Designing a minibinder against a DUF2203 family protein

The most distinctive residue of this site is the target's very first, a methionine in a loop that touches two helices of the starting binder. The target is a DUF2203 family protein from Actinomycetota, and the sequence used may be one domain of it.

Target sequence: MRYWTLDEATAALPHVREAVGRIRELVEAMQSSAEPNHAQPSGNGQVPGTRSERSAELETLVGELTDQGIVVRDPARGLIDFPAQSPSGREYLLCWLDGEDAIDWWHWPDAGFAGRTPLTSPPE

Starting binder, 65 residues: MTDMDKILLMIAKQLVKKIREIPPDDDPARAHMLRILYSIYRRLVDAGYFRVAEELLDDIEELRQ

Backbone model:
Amino acid sequence: MRYWTLDEATAALPHVREAVGRIRELVEAMQSSAEPNHAQPSGNGQVPGTRSERSAELETLVGELTDQGIVVRDPARGLIDFPAQSPSGREYLLCWLDGEDAIDWWHWPDAGFAGRTPLTSPPE
Amino acid sequence: MTDMDKILLMIAKQLVKKIREIPPDDDPARAHMLRILYSIYRRLVDAGYFRVAEELLDDIEELRQ
Repeated sequence: MRYWTLDEATAALPHVREAVGRIRELVEAMQSSAEPNHAQPSGNGQVPGTRSERSAELETLVGELTDQGIVVRDPARGLIDFPAQSPSGREYLLCWLDGEDAIDWWHWPDAGFAGRTPLTSPPE
Repeated sequence: MTDMDKILLMIAKQLVKKIREIPPDDDPARAHMLRILYSIYRRLVDAGYFRVAEELLDDIEELRQ
């Protein structure tokens, strides 16, 4: 498995953003059946091809990210991590949440999203 | 199982498959994926899906060797 650099992750971001956006659409469609009074194109388990097709597409999209070493942390929110290595050789994660314009955040492996730090204060 | 729990289980299965392809070296992506697997396991336990959670834990323990 490889480490990602900020430049590599930034270059990949347009494709990652598209995949994550589609993942979120599929997740929302699968969950909308739980909401009352809502039109339910995704929650209709009585349309076999439609639910099965959404599940298969979701699996494909997540698998493609995972194969590149990109970890989907929260598919509903669109939260992902890129494993990276600091100048001192320590593992850290480049952190991106759908809706953010760029990869601007990082965190140590045990810190998670809540403990993320701006890249203006880079890991050492 | 809720739809989100089923999605998380699918993510866990993808991670198990990927980790099996990575040598058990000091690999940070592999280590991070194992941490995510364990977090999914804990969620399944907390939600009461013990049989599925136990199967995932067996995979995690295999991969940590």

The binder's first helix lays Ile7, Met10 and Ile11 across a nonpolar patch that includes target Val27, Met30, Leu58, Val62 and Pro75. Its second helix meets the strands bearing target Val71, Arg73 and Glu91. All structures here are computed, and each verdict comes from a predicted interface score, not a measured affinity. Every variant is made by editing the running best binder and is compared with it.

1. Lys18 to Thr, in the first helix, is far inferior by the score. The lysine reaches target Met1, Thr66 and Asp67 and hydrogen bonds to the backbone of Asp67. With threonine, the binder cannot be placed reliably on the target. A short, branched side chain probably cannot span the same distance, but there are no new contacts to confirm this. The starting design remains the running best.

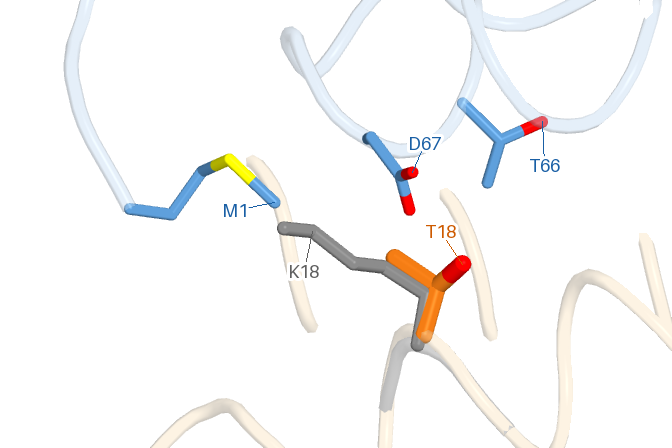
Lys18 to Thr is laid onto the earlier pose, with the old side chain gray, the new one orange, and target Met1, Thr66 and Asp67 blue. In every panel, a dashed line is a polar contact in that particular model; the text follows the consensus of the predictions, so the two can differ.

2. Lys13 to Arg and Ile40 to Glu together give a variant that is far superior by the score. Position 13, in the first helix, has no lasting target contact with either side chain. In the second helix, Ile40 also lacks a partner, whereas Glu40 forms a salt bridge with target Arg73. Elsewhere, binder Leu8, Ile11 and His32 gain contacts while Lys18, Ile22 and Asp27 lose some. The new charge pair is a plausible cause, although this variant does not separate the edits. Both are carried forward.

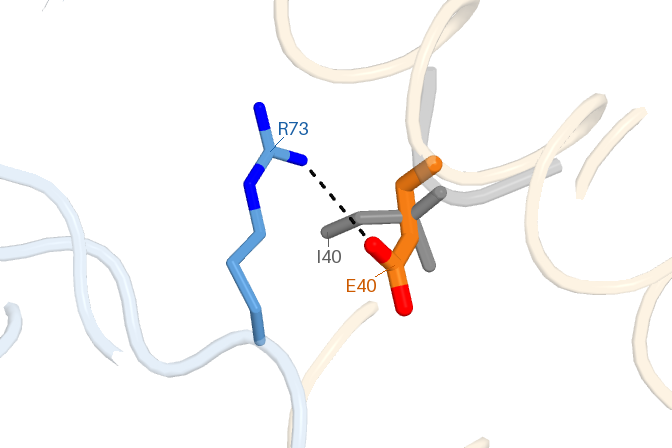
Ile40 to Glu is shown beside target Arg73, with the old binder laid onto the new pose.

3. Met4 to Val with Lys18 to Arg, both in the first helix, is far inferior by the score. Met4 only grazes target Val27, Gln31 and Ala76, and valine settles against Gln31. Arg18 hydrogen bonds to the backbone of target Thr66 but gives up the lysine's contact with Met1, while binder Leu8 leaves target Pro75. Keeping the positive charge is not enough for this pair, though either edit could be responsible.

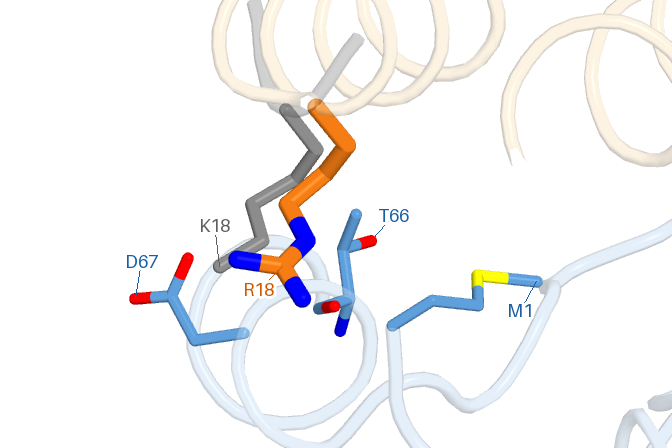
Lys18 to Arg is shown with target Met1, Thr66 and Asp67.

4. Gln14 to His, in the first helix, leaves the score about level. Glutamine hydrogen bonds to the backbone of target Glu59 and lies against Val62 and Thr66. Histidine loses the bond but keeps the other contacts and adds target Gly63, so its ring may compensate by covering more of the helix. The running best keeps glutamine.

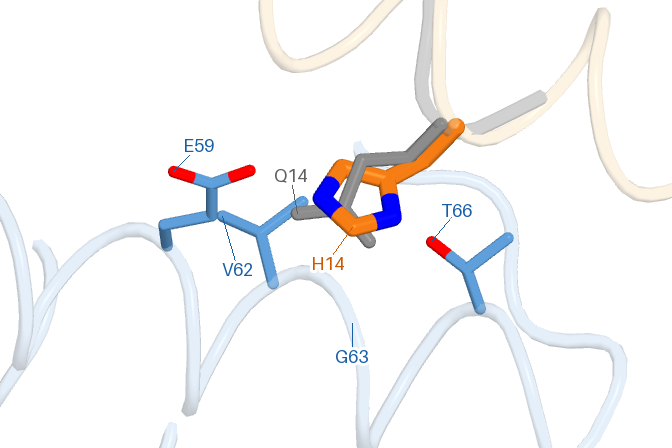
Gln14 to His is shown with target Glu59, Val62, Gly63 and Thr66.

5. Gln14 to Glu is inferior by the score. Glutamate touches the same target residues as histidine, but it cannot donate glutamine's hydrogen bond and brings a negative charge close to target Glu59. Since the two side chains have nearly the same shape, repulsion together with the lost bond is a likely explanation.

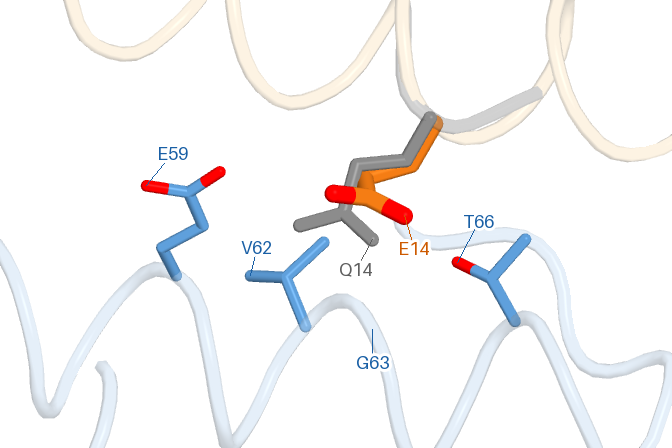
Gln14 to Glu appears beside target Glu59, Val62, Gly63 and Thr66.

6. Gln14 to Thr also proves inferior by the score. Threonine still touches target Val62 and Thr66, but has neither glutamine's bond to Glu59 nor histidine's contact with Gly63. Taken together, these variants suggest that the position needs some reach, without a negative charge.

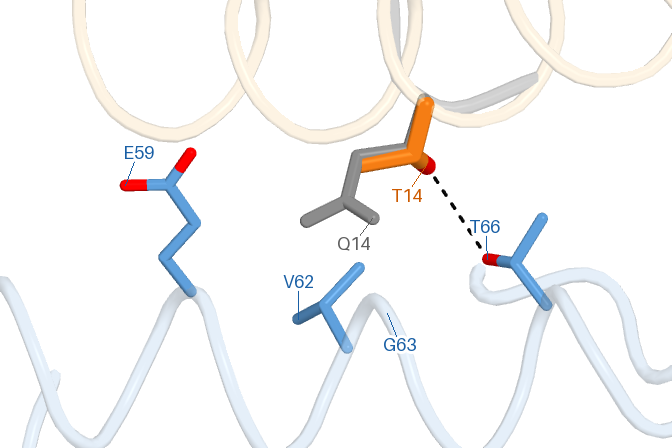
Gln14 to Thr is drawn with target Glu59, Val62, Gly63 and Thr66.

7. Arg43 to Phe, in the second helix, is superior by the score. Arginine hydrogen bonds to the backbone of target Arg73, whereas phenylalanine rests against both Arg73 and Asp74. Binder His32 also gains contact with target Met1. An aromatic ring can cover the nonpolar parts of charged residues, and removing a positive charge beside the target's arginine may help too. Phe43 joins the running best.

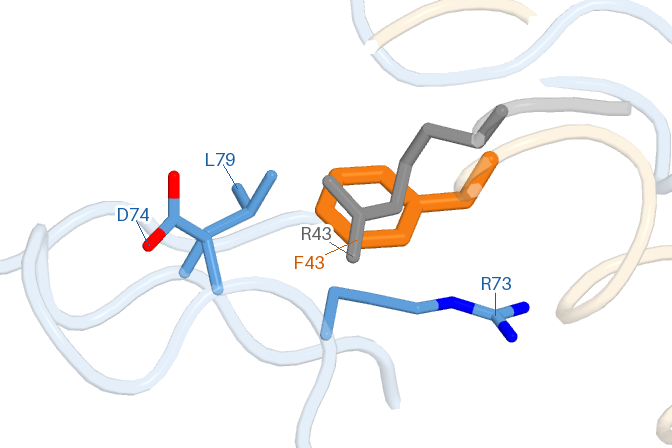
Arg43 to Phe is shown with target Arg73, Asp74 and Leu79.

8. Phe50 to Tyr makes no clear difference to the score. This position lies in the third helix, and neither ring keeps in touch with the target, so the added hydroxyl has no evident partner across the interface. The edit is not retained.

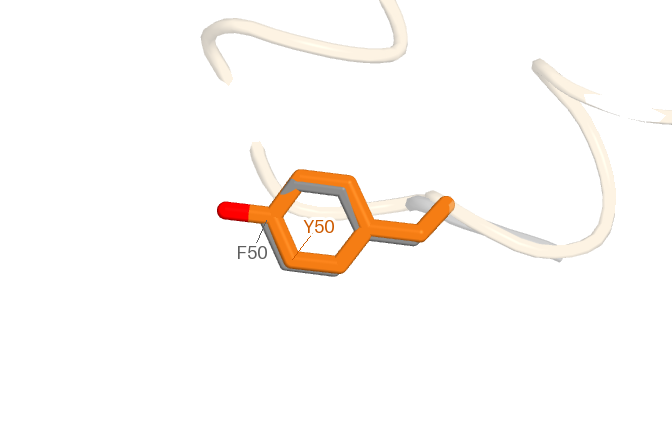
Phe50 to Tyr is shown with no target residue near enough to draw.

9. Asp3 to Gly and Glu40 to Leu produce a variant far inferior by the score. In the running best, Asp3 on the first helix pairs with target Arg51, and Glu40 on the second with target Arg73. The edits remove both charges, and the prediction settles on no dependable binding arrangement. Losing the salt bridges is the likely cause, and glycine may also loosen the helix, but the cost of each edit is unknown.

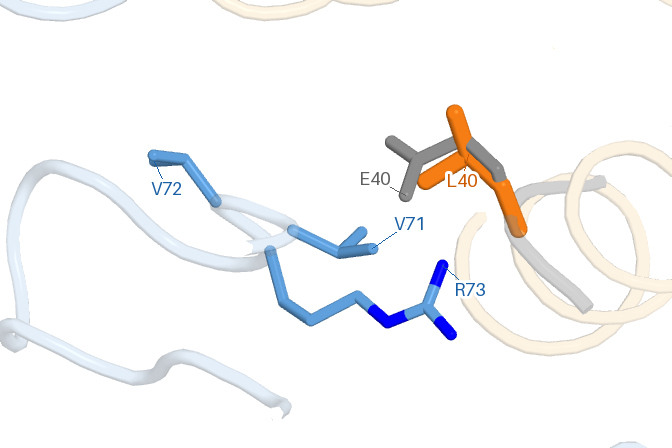
Glu40 to Leu is laid onto the earlier pose beside target Val71, Val72 and Arg73.

10. His32 to Arg, in the second helix, roughly ties with the running best. Histidine sits among target Met1, Tyr3 and Glu91, hydrogen bonding to Glu91 and to the backbone of Met1. Arginine touches Tyr3 and Glu91 without either bond. Those bonds therefore seem replaceable, perhaps because a positive side chain suits the nearby glutamate. His32 stays.

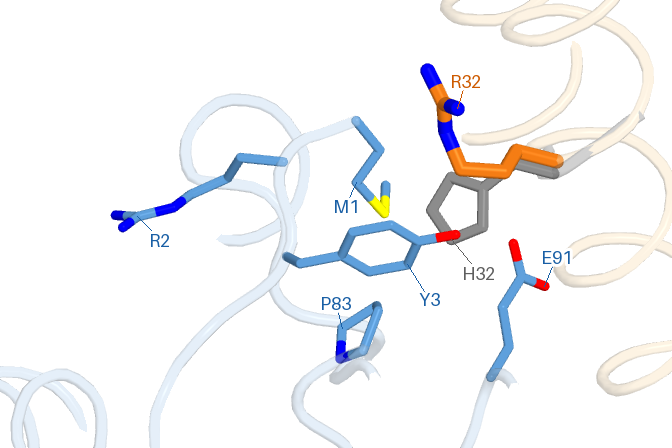
His32 to Arg is shown among target Met1, Arg2, Tyr3, Pro83 and Glu91.

11. Met10 to His with Arg35 to Leu is, by the score, far inferior. On the first helix, methionine spans target Leu58, Glu59 and Val62, while the more polar histidine touches only Glu59. On the second, leucine contacts target Glu91 and Pro109 but cannot reproduce arginine's salt bridge with Glu91. The variant gives up nonpolar contact and a charge pair at once, and either loss could matter.

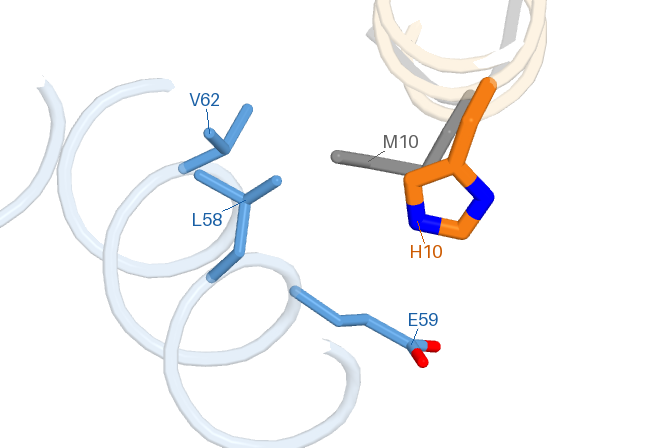
Met10 to His is shown with target Leu58, Glu59 and Val62.

12. Gln14 to Lys and Glu40 to Ile are together far inferior by the score. They replace the side chains that bond to the backbone of target Glu59 and pair with target Arg73, and the modelled complex is too uncertain for new contacts to be read. As in variant 9, the result fits a role for Glu40, but a second edit again prevents a clean assignment.

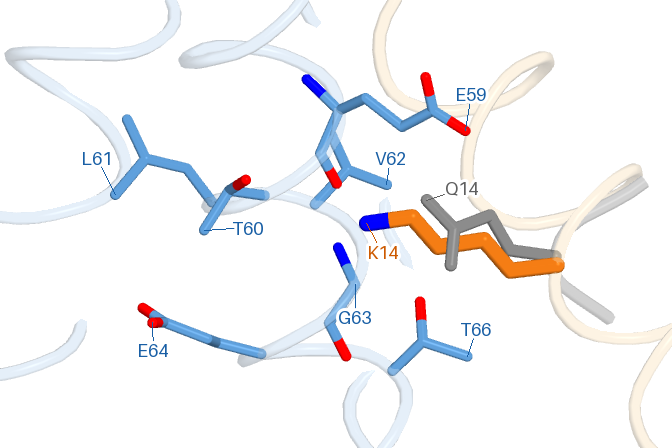
Gln14 to Lys is laid onto the earlier pose near target residues including Glu59, Val62, Gly63 and Thr66.

13. Leu34 to Phe, in the second helix, yields a variant superior by the score. Neither side chain makes persistent contact with the target, so the contacts do not explain the gain. The larger ring might improve packing within the binder, though that is conjecture. Phe34 is carried forward.

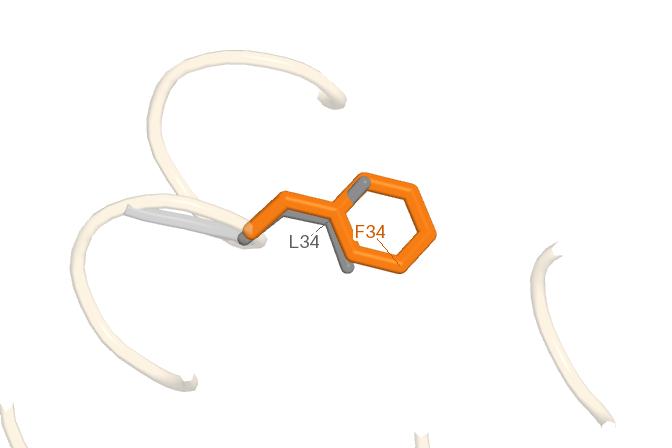
Leu34 to Phe is shown with no target residue close enough to include.

14. Ser39 to Met, also in the second helix, is inferior by the score. Serine hydrogen bonds to target Arg73 and touches Pro109. Methionine keeps Pro109 and reaches target Leu93, but loses the bond. Binder His32 and Ile36 also lose close contact with target Glu91 and Pro83, respectively. A small polar side chain appears more useful here than added nonpolar bulk.

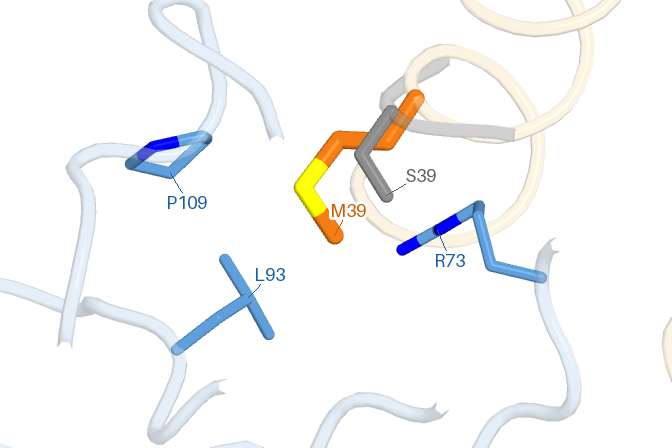
Ser39 to Met is shown with target Arg73, Leu93 and Pro109.

15. Ile7 to Met and Ser39 to Val make the design far inferior by the score. Met7 keeps isoleucine's contacts with target Val27, Met30 and Leu58 but misses Pro75. Val39 lies against target Arg73, Leu93 and Pro109, yet has no hydroxyl to bond with the arginine. That loss echoes variant 14, although the edit at position 7 may contribute as well.

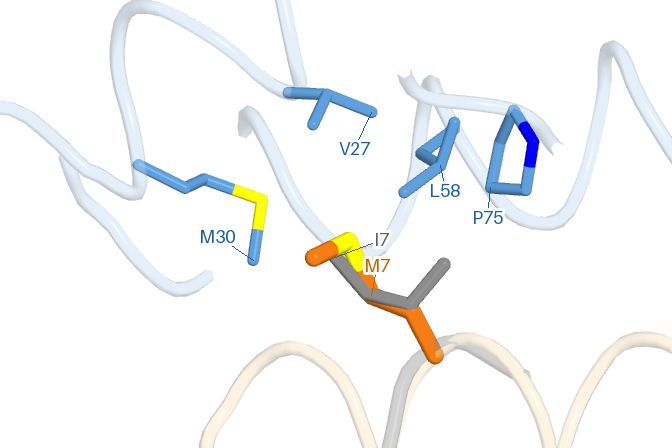
Ile7 to Met is shown among target Val27, Met30, Leu58 and Pro75.

16. Ile11 to Val, in the first helix, comes out about even by the score. The shorter side chain keeps target Val62 and Val72 but no longer reaches Pro75, which binder Ile7 also leaves. Binder Gln14 gains contact with target Gly63 and Thr66, possibly offsetting the loss. The running best keeps isoleucine.

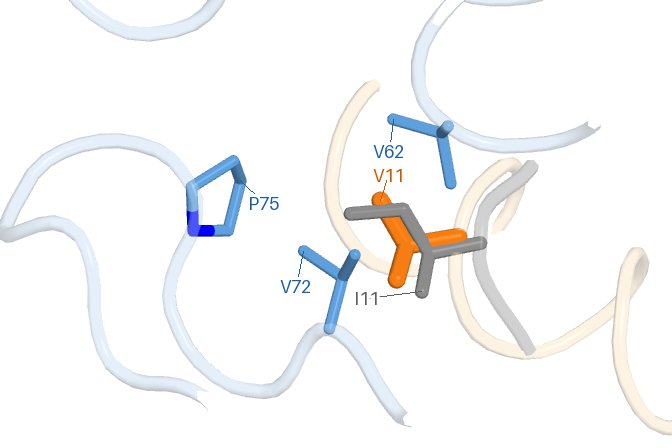
Ile11 to Val is shown with target Val62, Val72 and Pro75.

17. Leu15 to Val, a turn further along that helix, is inferior by the score. Leucine rests against target Met1, while valine only brushes Thr66. Among other shifts, binder His32 loses its hydrogen bond to the backbone of target Met1, and binder Lys18 leaves target Thr66. Leucine's length may help hold the target's N-terminus against the binder, and Leu15 stays.

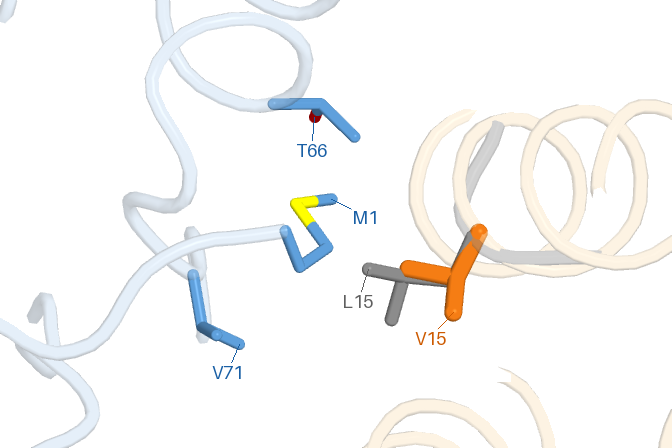
Leu15 to Val is shown with target Met1, Thr66 and Val71.

The overall best is variant 13, which carries Lys13 to Arg, Leu34 to Phe, Ile40 to Glu and Arg43 to Phe. It is far superior to the start by the score, and its interface is predicted with confidence.

Final sequence: MTDMDKILLMIARQLVKKIREIPPDDDPARAHMFRILYSEYRFLVDAGYFRVAEELLDDIEELRQ

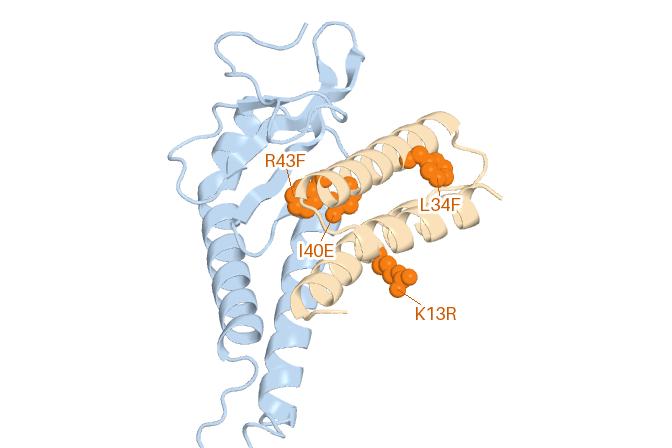
The whole final complex shows the target in pale blue and the binder in pale orange, with side chains that differ from the start as orange spheres.

Against this target, the predictions favor a first helix with nonpolar side chains at positions 7, 8, 10 and 11, covering the patch around target Leu58, Val62 and Pro75, and a leucine at 15 that reaches target Met1. Valine is tolerated at 11, and glutamine or histidine suits 14. In the best design, charge pairs flank this surface: binder Asp3 with target Arg51, and binder Lys18 with target Asp67.

On the second helix, the predictions favor surrounding target Arg73 with a small hydrogen-bonding serine at 39, a glutamate at 40 and an aromatic ring at 43. Binder Arg35 and either histidine or arginine at 32 meet target Glu91, and phenylalanine is preferred at 34 without any steady target contact. The support for binder Asp3, Ile7, Met10, Arg35 and Glu40 comes from paired edits and is less certain. The predictions disfavor short, branched side chains at 14, 15 and 18, an acid at 14 beside target Glu59, a nonpolar replacement for Ser39, and combinations of edits that strip away the salt bridges.